# Side-chain substitutions in a nanobody against 5-carboxymethyl-2-hydroxymuconate isomerase

The site on this target, 5-carboxymethyl-2-hydroxymuconate isomerase from Acidimicrobiales, posed a problem of mixed chemistry. On its largely helical surface, small and aliphatic residues lay among aspartates, amides and an arginine. A binder had to cover the nonpolar patches while leaving the polar groups either hydrated or paired. No binding was measured in the laboratory: all structures and outcomes were computed predictions.

Target sequence: MPHITIEFSANTCSTMGGPTDIDGLVDAVHDAAISSGLASVDALRTRAVGRNHVAIADRHADNRFIAVIARIGPGRSTEQKKQLADVLIDAVEGFIGVEAASTTMLSSEVQEIESEFRVNRNGVRDRMIERNGG

Starting nanobody (VHH) sequence: QWQLVESGGGLVQAGGSLRLSCTASGFTYEIFSMGWYRQTAGNEREWVAFITSSGFAYYADSVKGRFTISRDNAKNTVYLQMNSLKPEDTAVYYCAALAYPDSSGYSLEQYWGQGTPVTVSS

Residues were numbered sequentially along each chain, without an antibody numbering scheme. In the starting model, binder F32 and S33 (CDR1), F50 (CDR2) and L98 (CDR3) gathered around target residues I34 to G37. Binder W47 (framework), F50 and Y58 (CDR2) met the target helix spanning Q83 to A91, while CDR3 also reached target V41, D42, R125, I129 and N132. Each variant was built from and compared with the working design, meaning the best sequence up to that point.

## 1. Y58→F and Y100→P

In this model, Y58→F with Y100→P appeared to leave the nanobody much worse at binding the target. Binder Y58 had rested against target A32, V87, D90 and A91, and Y100 in CDR3 against target V41. The variant could not be placed reliably, so its contacts were unknown. Either the lost hydroxyl at 58 or the backbone restriction imposed by proline may have been responsible. The starting sequence remained the working design.

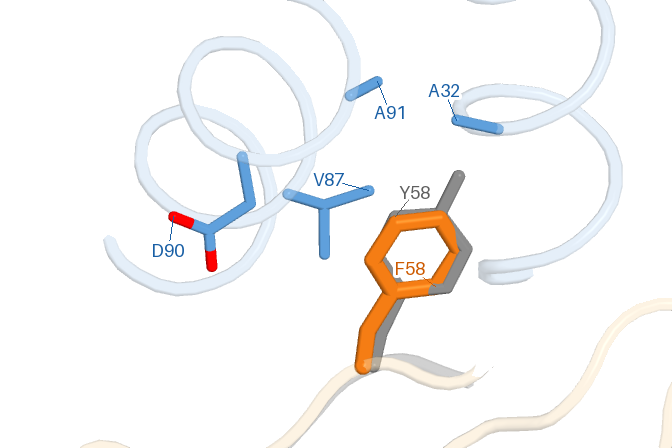
Y58→F overlaid on the earlier pose near target A32, V87, D90 and A91, with the old side chain gray, the new one orange and target residues blue. Here and below, any dashes link polar atoms that lie close in one sampled model; the discussion ignores those that don't recur across predictions.

## 2. F50→M and Y100→F

It seemed that F50→M and Y100→F, when placed in the working design, were strongly unfavorable to predicted binding. The ring of binder F50 had bridged target S35, S36 and V87, a span that flexible methionine might fill less well. The second substitution removed the hydroxyl from the ring beside target V41. No dependable complex emerged to distinguish these effects, and both substitutions were discarded.

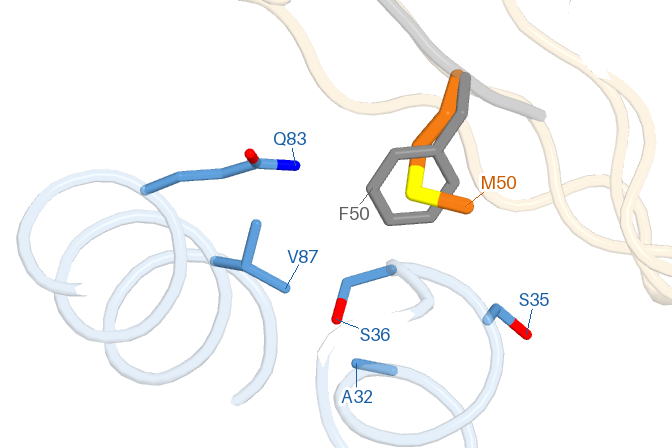
F50→M overlaid on the earlier pose, near target S35, S36 and V87.

## 3. Y29→F and Y106→E

The variant carrying Y29→F and Y106→E fell far short of the working design in modelled binding. Binder Y29 in CDR1 had made no persistent contact, whereas Y106 in CDR3 had lain against target D42, R125 and I129. Glutamate removed a broad ring and may have been repelled by target D42, although the variant's placement was too uncertain to show this. The pair was not kept.

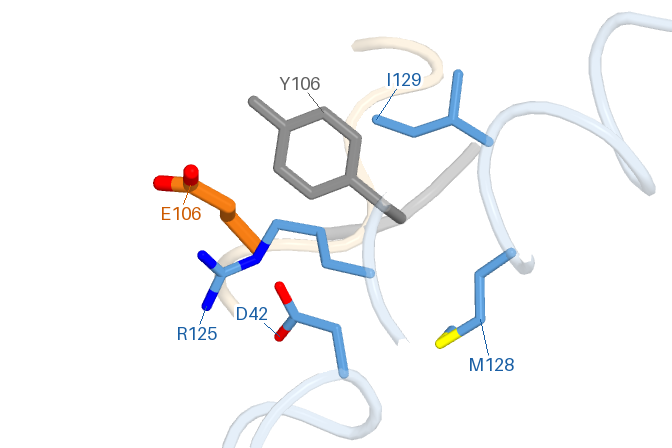
Y106→E overlaid on the earlier pose, near target D42, R125, M128 and I129.

## 4. S54→R and Y58→F

With S54→R and Y58→F, both in CDR2, predicted binding dropped sharply. Binder S54 had not engaged the target consistently, and Y58 had covered target A32, V87, D90 and A91. The model found no convincing arrangement for the variant. A second setback involving Y58→F suggested a role for the hydroxyl, but the bulky, charged arginine could also have contributed. The working design was unchanged.

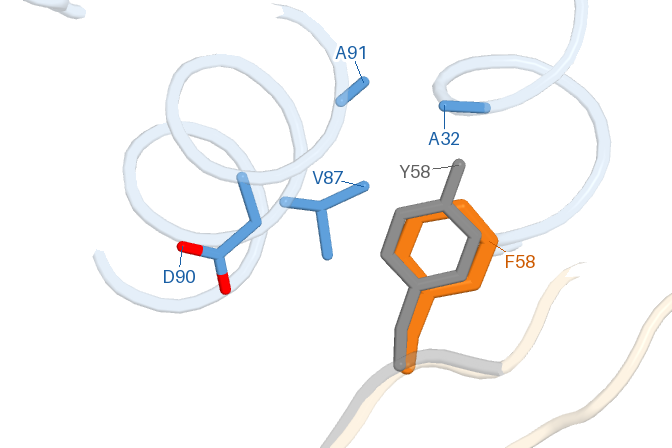
Y58→F superimposed on the earlier pose, beside target A32, V87, D90 and A91.

## 5. G105→Y

In the model, G105→Y appeared to make the nanobody worse at binding. The backbone of this CDR3 glycine had formed a hydrogen bond with target N132, and no trustworthy geometry was obtained for the tyrosine. Glycine permits backbone angles that are costly for other residues, so a large side chain may have distorted or crowded the loop. Glycine was retained.

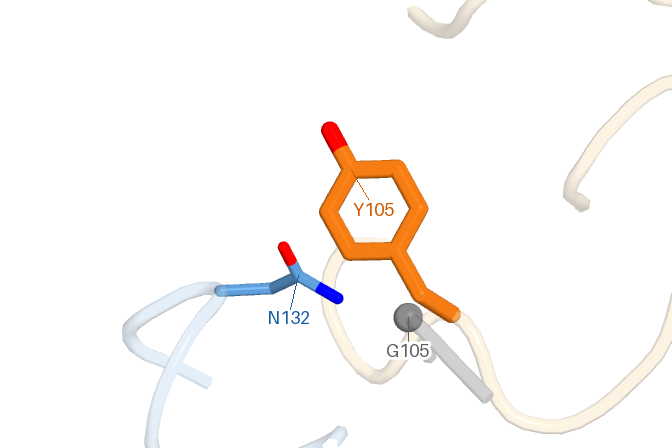
G105→Y beside target N132.

## 6. S104→Y and Q110→F

Introducing S104→Y and Q110→F into the working design seemed strongly favorable to predicted binding. Neither CDR3 position had previously held a lasting contact. Binder Y104 now lay against target N132 and G134 and hydrogen-bonded to N132, while binder F110 covered target G37. Elsewhere, binder T52 gained contact with target S35, and binder G105 lost its bond to target N132.

Glycines leave backbone exposed for flat rings to lie on, which plausibly suited both new side chains, although their contributions were not separated. This variant became the working design.

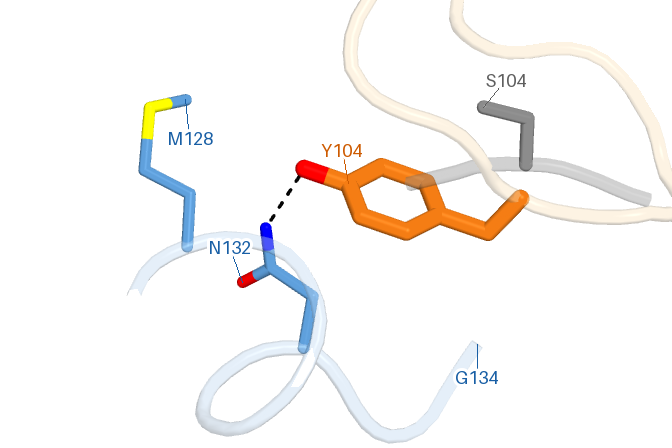
S104→Y with target M128, N132 and G134.

## 7. F110→Y

The F110→Y variant underperformed the working design in computed binding. The tyrosine preserved the contact with target G37 and added a hydrogen bond to the backbone of target S36, so the contacts alone did not explain the decline. Stripping water from the hydroxyl may have cost more than the bond returned. Binder F110 stayed.

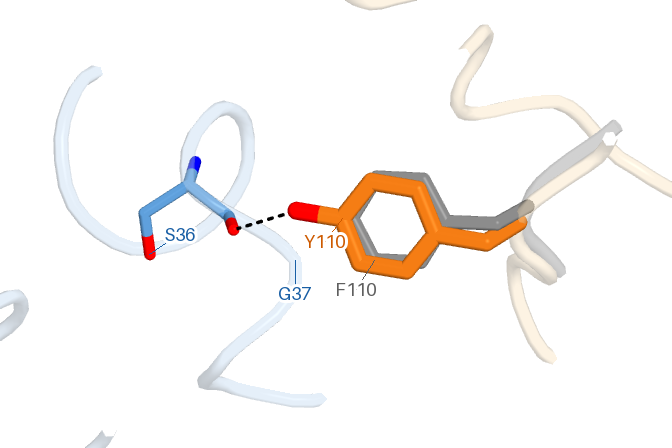
F110→Y next to target S36 and G37.

## 8. S54→D and Y58→F

With S54→D and Y58→F, expected binding fell steeply. Binder S54 had again lacked a regular partner, while Y58 had met target A32, V87, D90 and A91. The variant's position on the target was unresolved. Opposite charges at 54 had now fared similarly alongside Y58→F, pointing toward the shared loss of the hydroxyl without isolating it. Neither substitution was adopted.

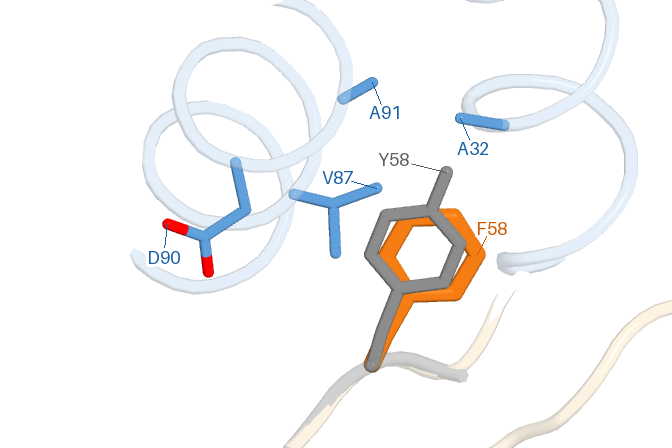
Y58→F laid over the earlier pose, with target A32, V87, D90 and A91.

## 9. S103→P and Y106→L

As modelled, S103→P with Y106→L appeared to weaken binding. In CDR3, binder L106 kept the tyrosine's contacts with target R125 and I129 but lost that with D42. Binder P103 only grazed target N132, where serine had made no stable contact. Either a stiffer loop or the smaller side chain at 106 could have accounted for the result, and the pair was set aside.

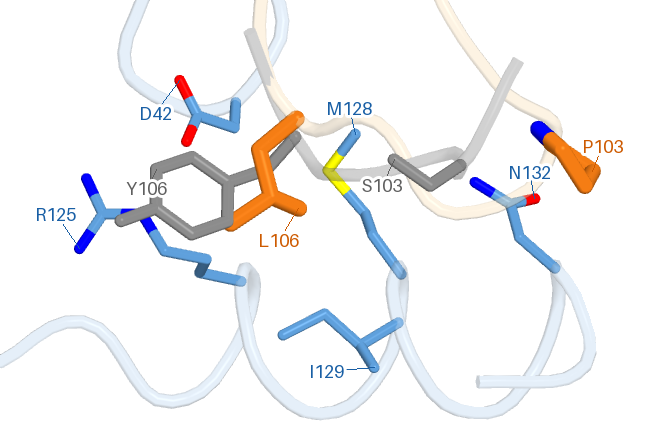
Y106→L and S103→P with target D42, R125, I129 and N132.

## 10. P101→S and Y106→L

It seemed that P101→S and Y106→L together were favorable to predicted binding. Binder L106 again gave up target D42, but this time reached M128 as well as R125 and I129. Position 101 in CDR3 had no sustained target contact before or after. Binder F32 gained contact with target S35, and binder Y104 gained a backbone hydrogen bond to target N132.

Since Y106→L also occurred in variant 9, the accompanying substitution evidently mattered. Removing a proline may have let the loop settle the leucine against the helix's nonpolar side chains. Both substitutions entered the working design.

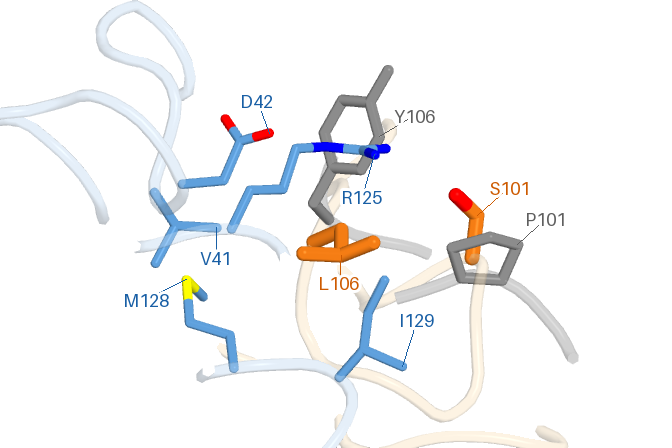
Y106→L and P101→S with target D42, R125, M128 and I129.

## 11. Y100→V and L106→Q

The variant with Y100→V and L106→Q trailed the working design by a wide margin in predicted binding. Binder V100 lost the tyrosine's marginal contact with target V41. Binder Q106 met target D42 and I129 but no longer R125 or M128, and binder F32 lost target S35. A polar amide probably suited the helix less well than leucine, though valine could also have reshaped CDR3. Both were rejected.

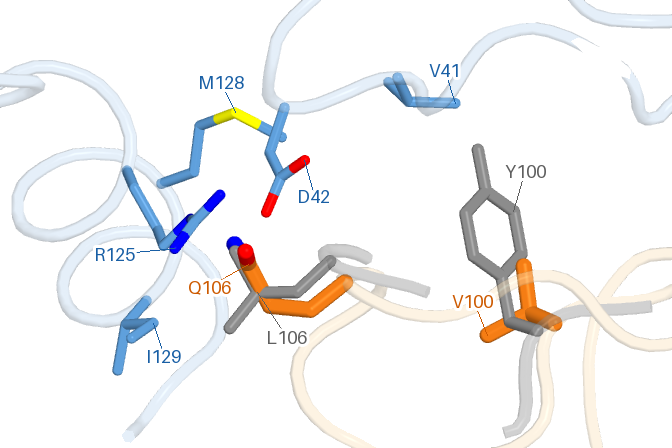
L106→Q and Y100→V with target V41, D42, R125, M128 and I129.

## 12. Y104→T and G105→W

With Y104→T and G105→W, computed binding went down markedly. Binder Y104 had by then lain against target I129 and G133, with a backbone hydrogen bond to N132, whereas threonine merely brushed I129 and N132. Binder W105 contacted target N132 in place of glycine's faint contacts with V41 and M128. The tryptophan apparently could not compensate for the missing ring and may itself have strained the loop. The working design stood.

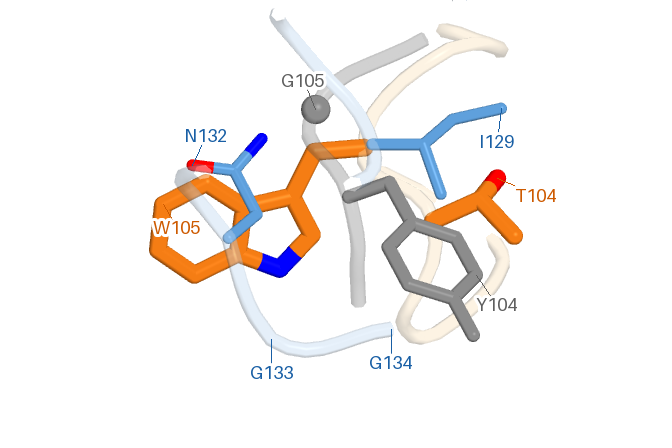
Y104→T and G105→W with target I129, N132, G133 and G134.

## 13. F32→H and Y58→A

In this model, F32→H with Y58→A appeared to leave binding much weaker. Binder H32 kept target I34 and S35 and added a hydrogen bond to S35. Binder A58 retained only target V87, and binder F56 took up the vacated A32, D90 and A91. Binder S33 lost its packing against target S35, while binder D61 no longer sat near the like charge of target D86.

The loss of the ring at 58 plausibly outweighed the compensations, although the more polar histidine may have shared the blame. Neither substitution was carried forward.

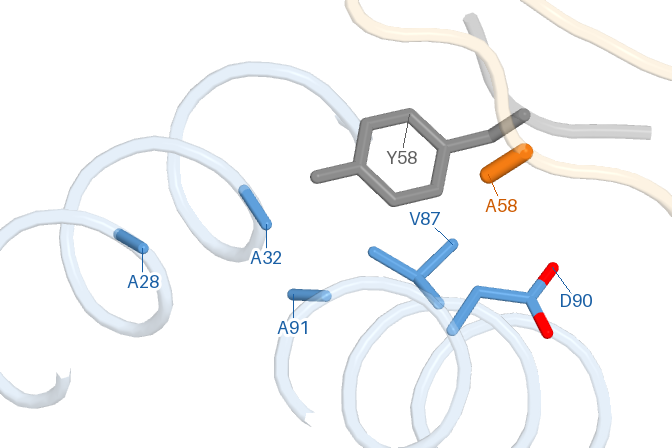
Y58→A with target A32, V87, D90 and A91.

## 14. L98→S and F110→Y

Placed in the working design, L98→S and F110→Y seemed highly unfavorable to modelled binding. Binder L98 had covered target S35 and G37, with F110 also on G37, and the variant gave no credible bound structure. F110→Y had already been detrimental alone. The larger decline here suggested that losing leucine's nonpolar bulk added a penalty. The pair was dropped.

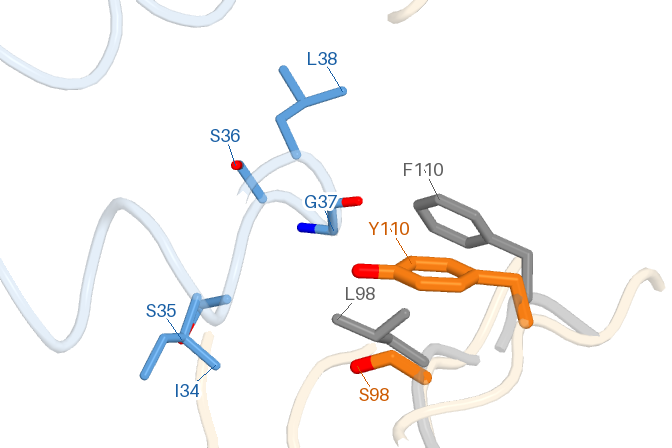
F110→Y and L98→S overlaid on the earlier pose, along target I34 to L38.

## 15. Y58→F and S103→P

The variant bearing Y58→F and S103→P underperformed the working design in predicted binding. Binder F58 still met target A32, V87, D90 and A91, and P103, like serine, only skimmed target N132. Binder L108, however, lost target V41. The unchanged contacts at the substituted positions offered no explanation, though proline may have shifted CDR3 and the hydroxyl at 58 may have suited the polar surroundings of target D90. Neither substitution was kept.

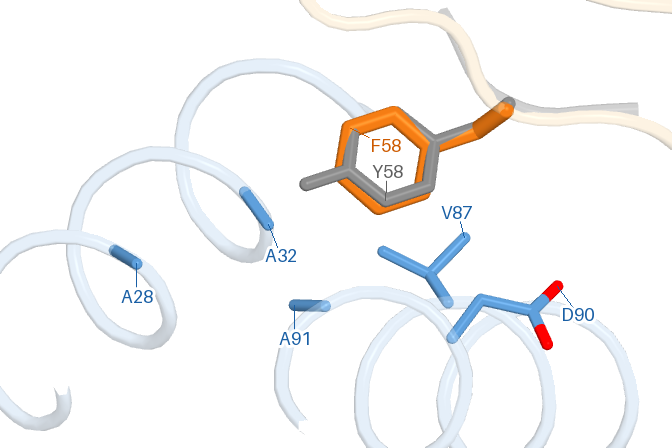
Y58→F with target A32, V87, D90 and A91.

## 16. F32→Y

With F32→Y, predicted binding went up. The CDR1 ring stayed against target I34 and S35, and the tyrosine added a hydrogen bond to target D31. The gain belonged to this single substitution and probably arose because the hydroxyl reached an acceptor without sacrificing packing. Y32 joined the working design.

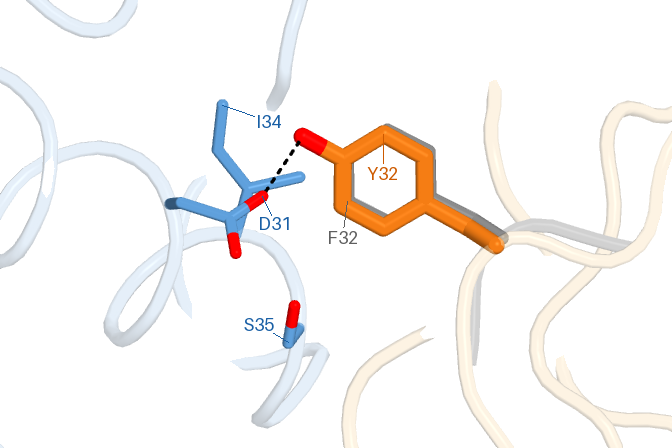
F32→Y with target D31, I34 and S35.

## 17. Y32→L and F50→L

In the model, Y32→L with F50→L appeared to make the nanobody far worse at binding. Binder L32 kept target I34 and S35 but lost the bond to D31, and binder L50 kept target S35 and S36 but lost V87. Binder S33, Y58 and L108 also lost packing against target S35, V87 and V41, respectively.

New framework contacts formed, from binder Y37 to target Q83 and from binder E44 to target S77 and E79. This pattern suggested that the shorter side chains let the nanobody shift into a poorer fit. Both substitutions were discarded.

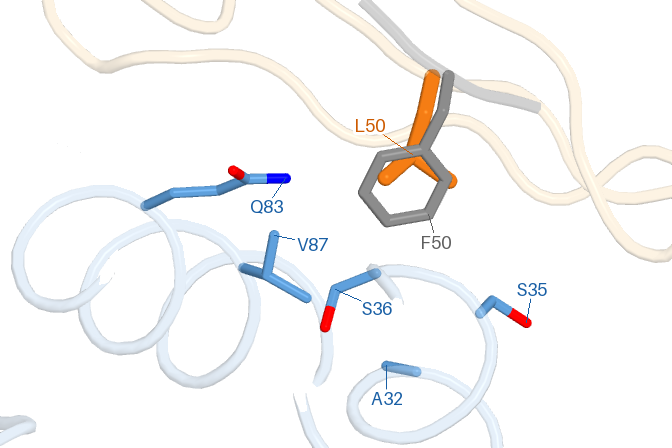
F50→L with target S35, S36 and V87.

## Final design and preferences of the site

The best design overall was variant 16, which carried F32→Y, P101→S, S104→Y, Y106→L and Q110→F. It was predicted to bind far better than the starting nanobody, and its interface was modelled with confidence.

Final sequence: QWQLVESGGGLVQAGGSLRLSCTASGFTYEIYSMGWYRQTAGNEREWVAFITSSGFAYYADSVKGRFTISRDNAKNTVYLQMNSLKPEDTAVYYCAALAYSDSYGLSLEFYWGQGTPVTVSS

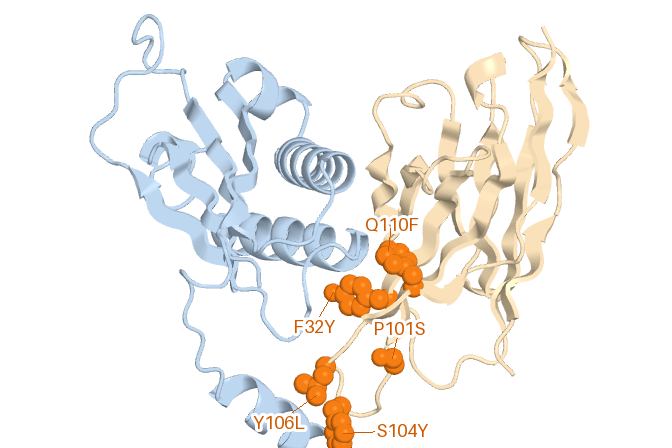
The final complex, with the target pale blue, the binder pale orange and side chains that differ from the start as orange spheres.

The predictions favored an aromatic core, with binder W47, F50 and Y58 around target V87. Along target D31 to G37, they favored a hydrogen-bonding tyrosine at binder position 32 and nonpolar side chains at 98 and 110. Binder S33 bonded to the backbone of target S35, binder K64 formed a salt bridge with target D90, and binder L108 covered target V41, although these positions, like W47, were never varied. Near the target's C terminus, the preferred CDR3 combined an aromatic residue at 104, glycine at 105 and leucine at 106, the last accompanied by serine at 101.

The predictions disfavored a hydroxyl on the ring at binder position 110 and bulk at 105. On the evidence of paired substitutions only, they also disfavored replacing F50, Y58, L98 or Y100, placing glutamate or glutamine at 106, and adding proline at 100 or 103. An extra hydrogen bond was no guarantee of improvement: the same phenylalanine-to-tyrosine change raised predicted binding beside target D31 and lowered it beside target S36 and G37.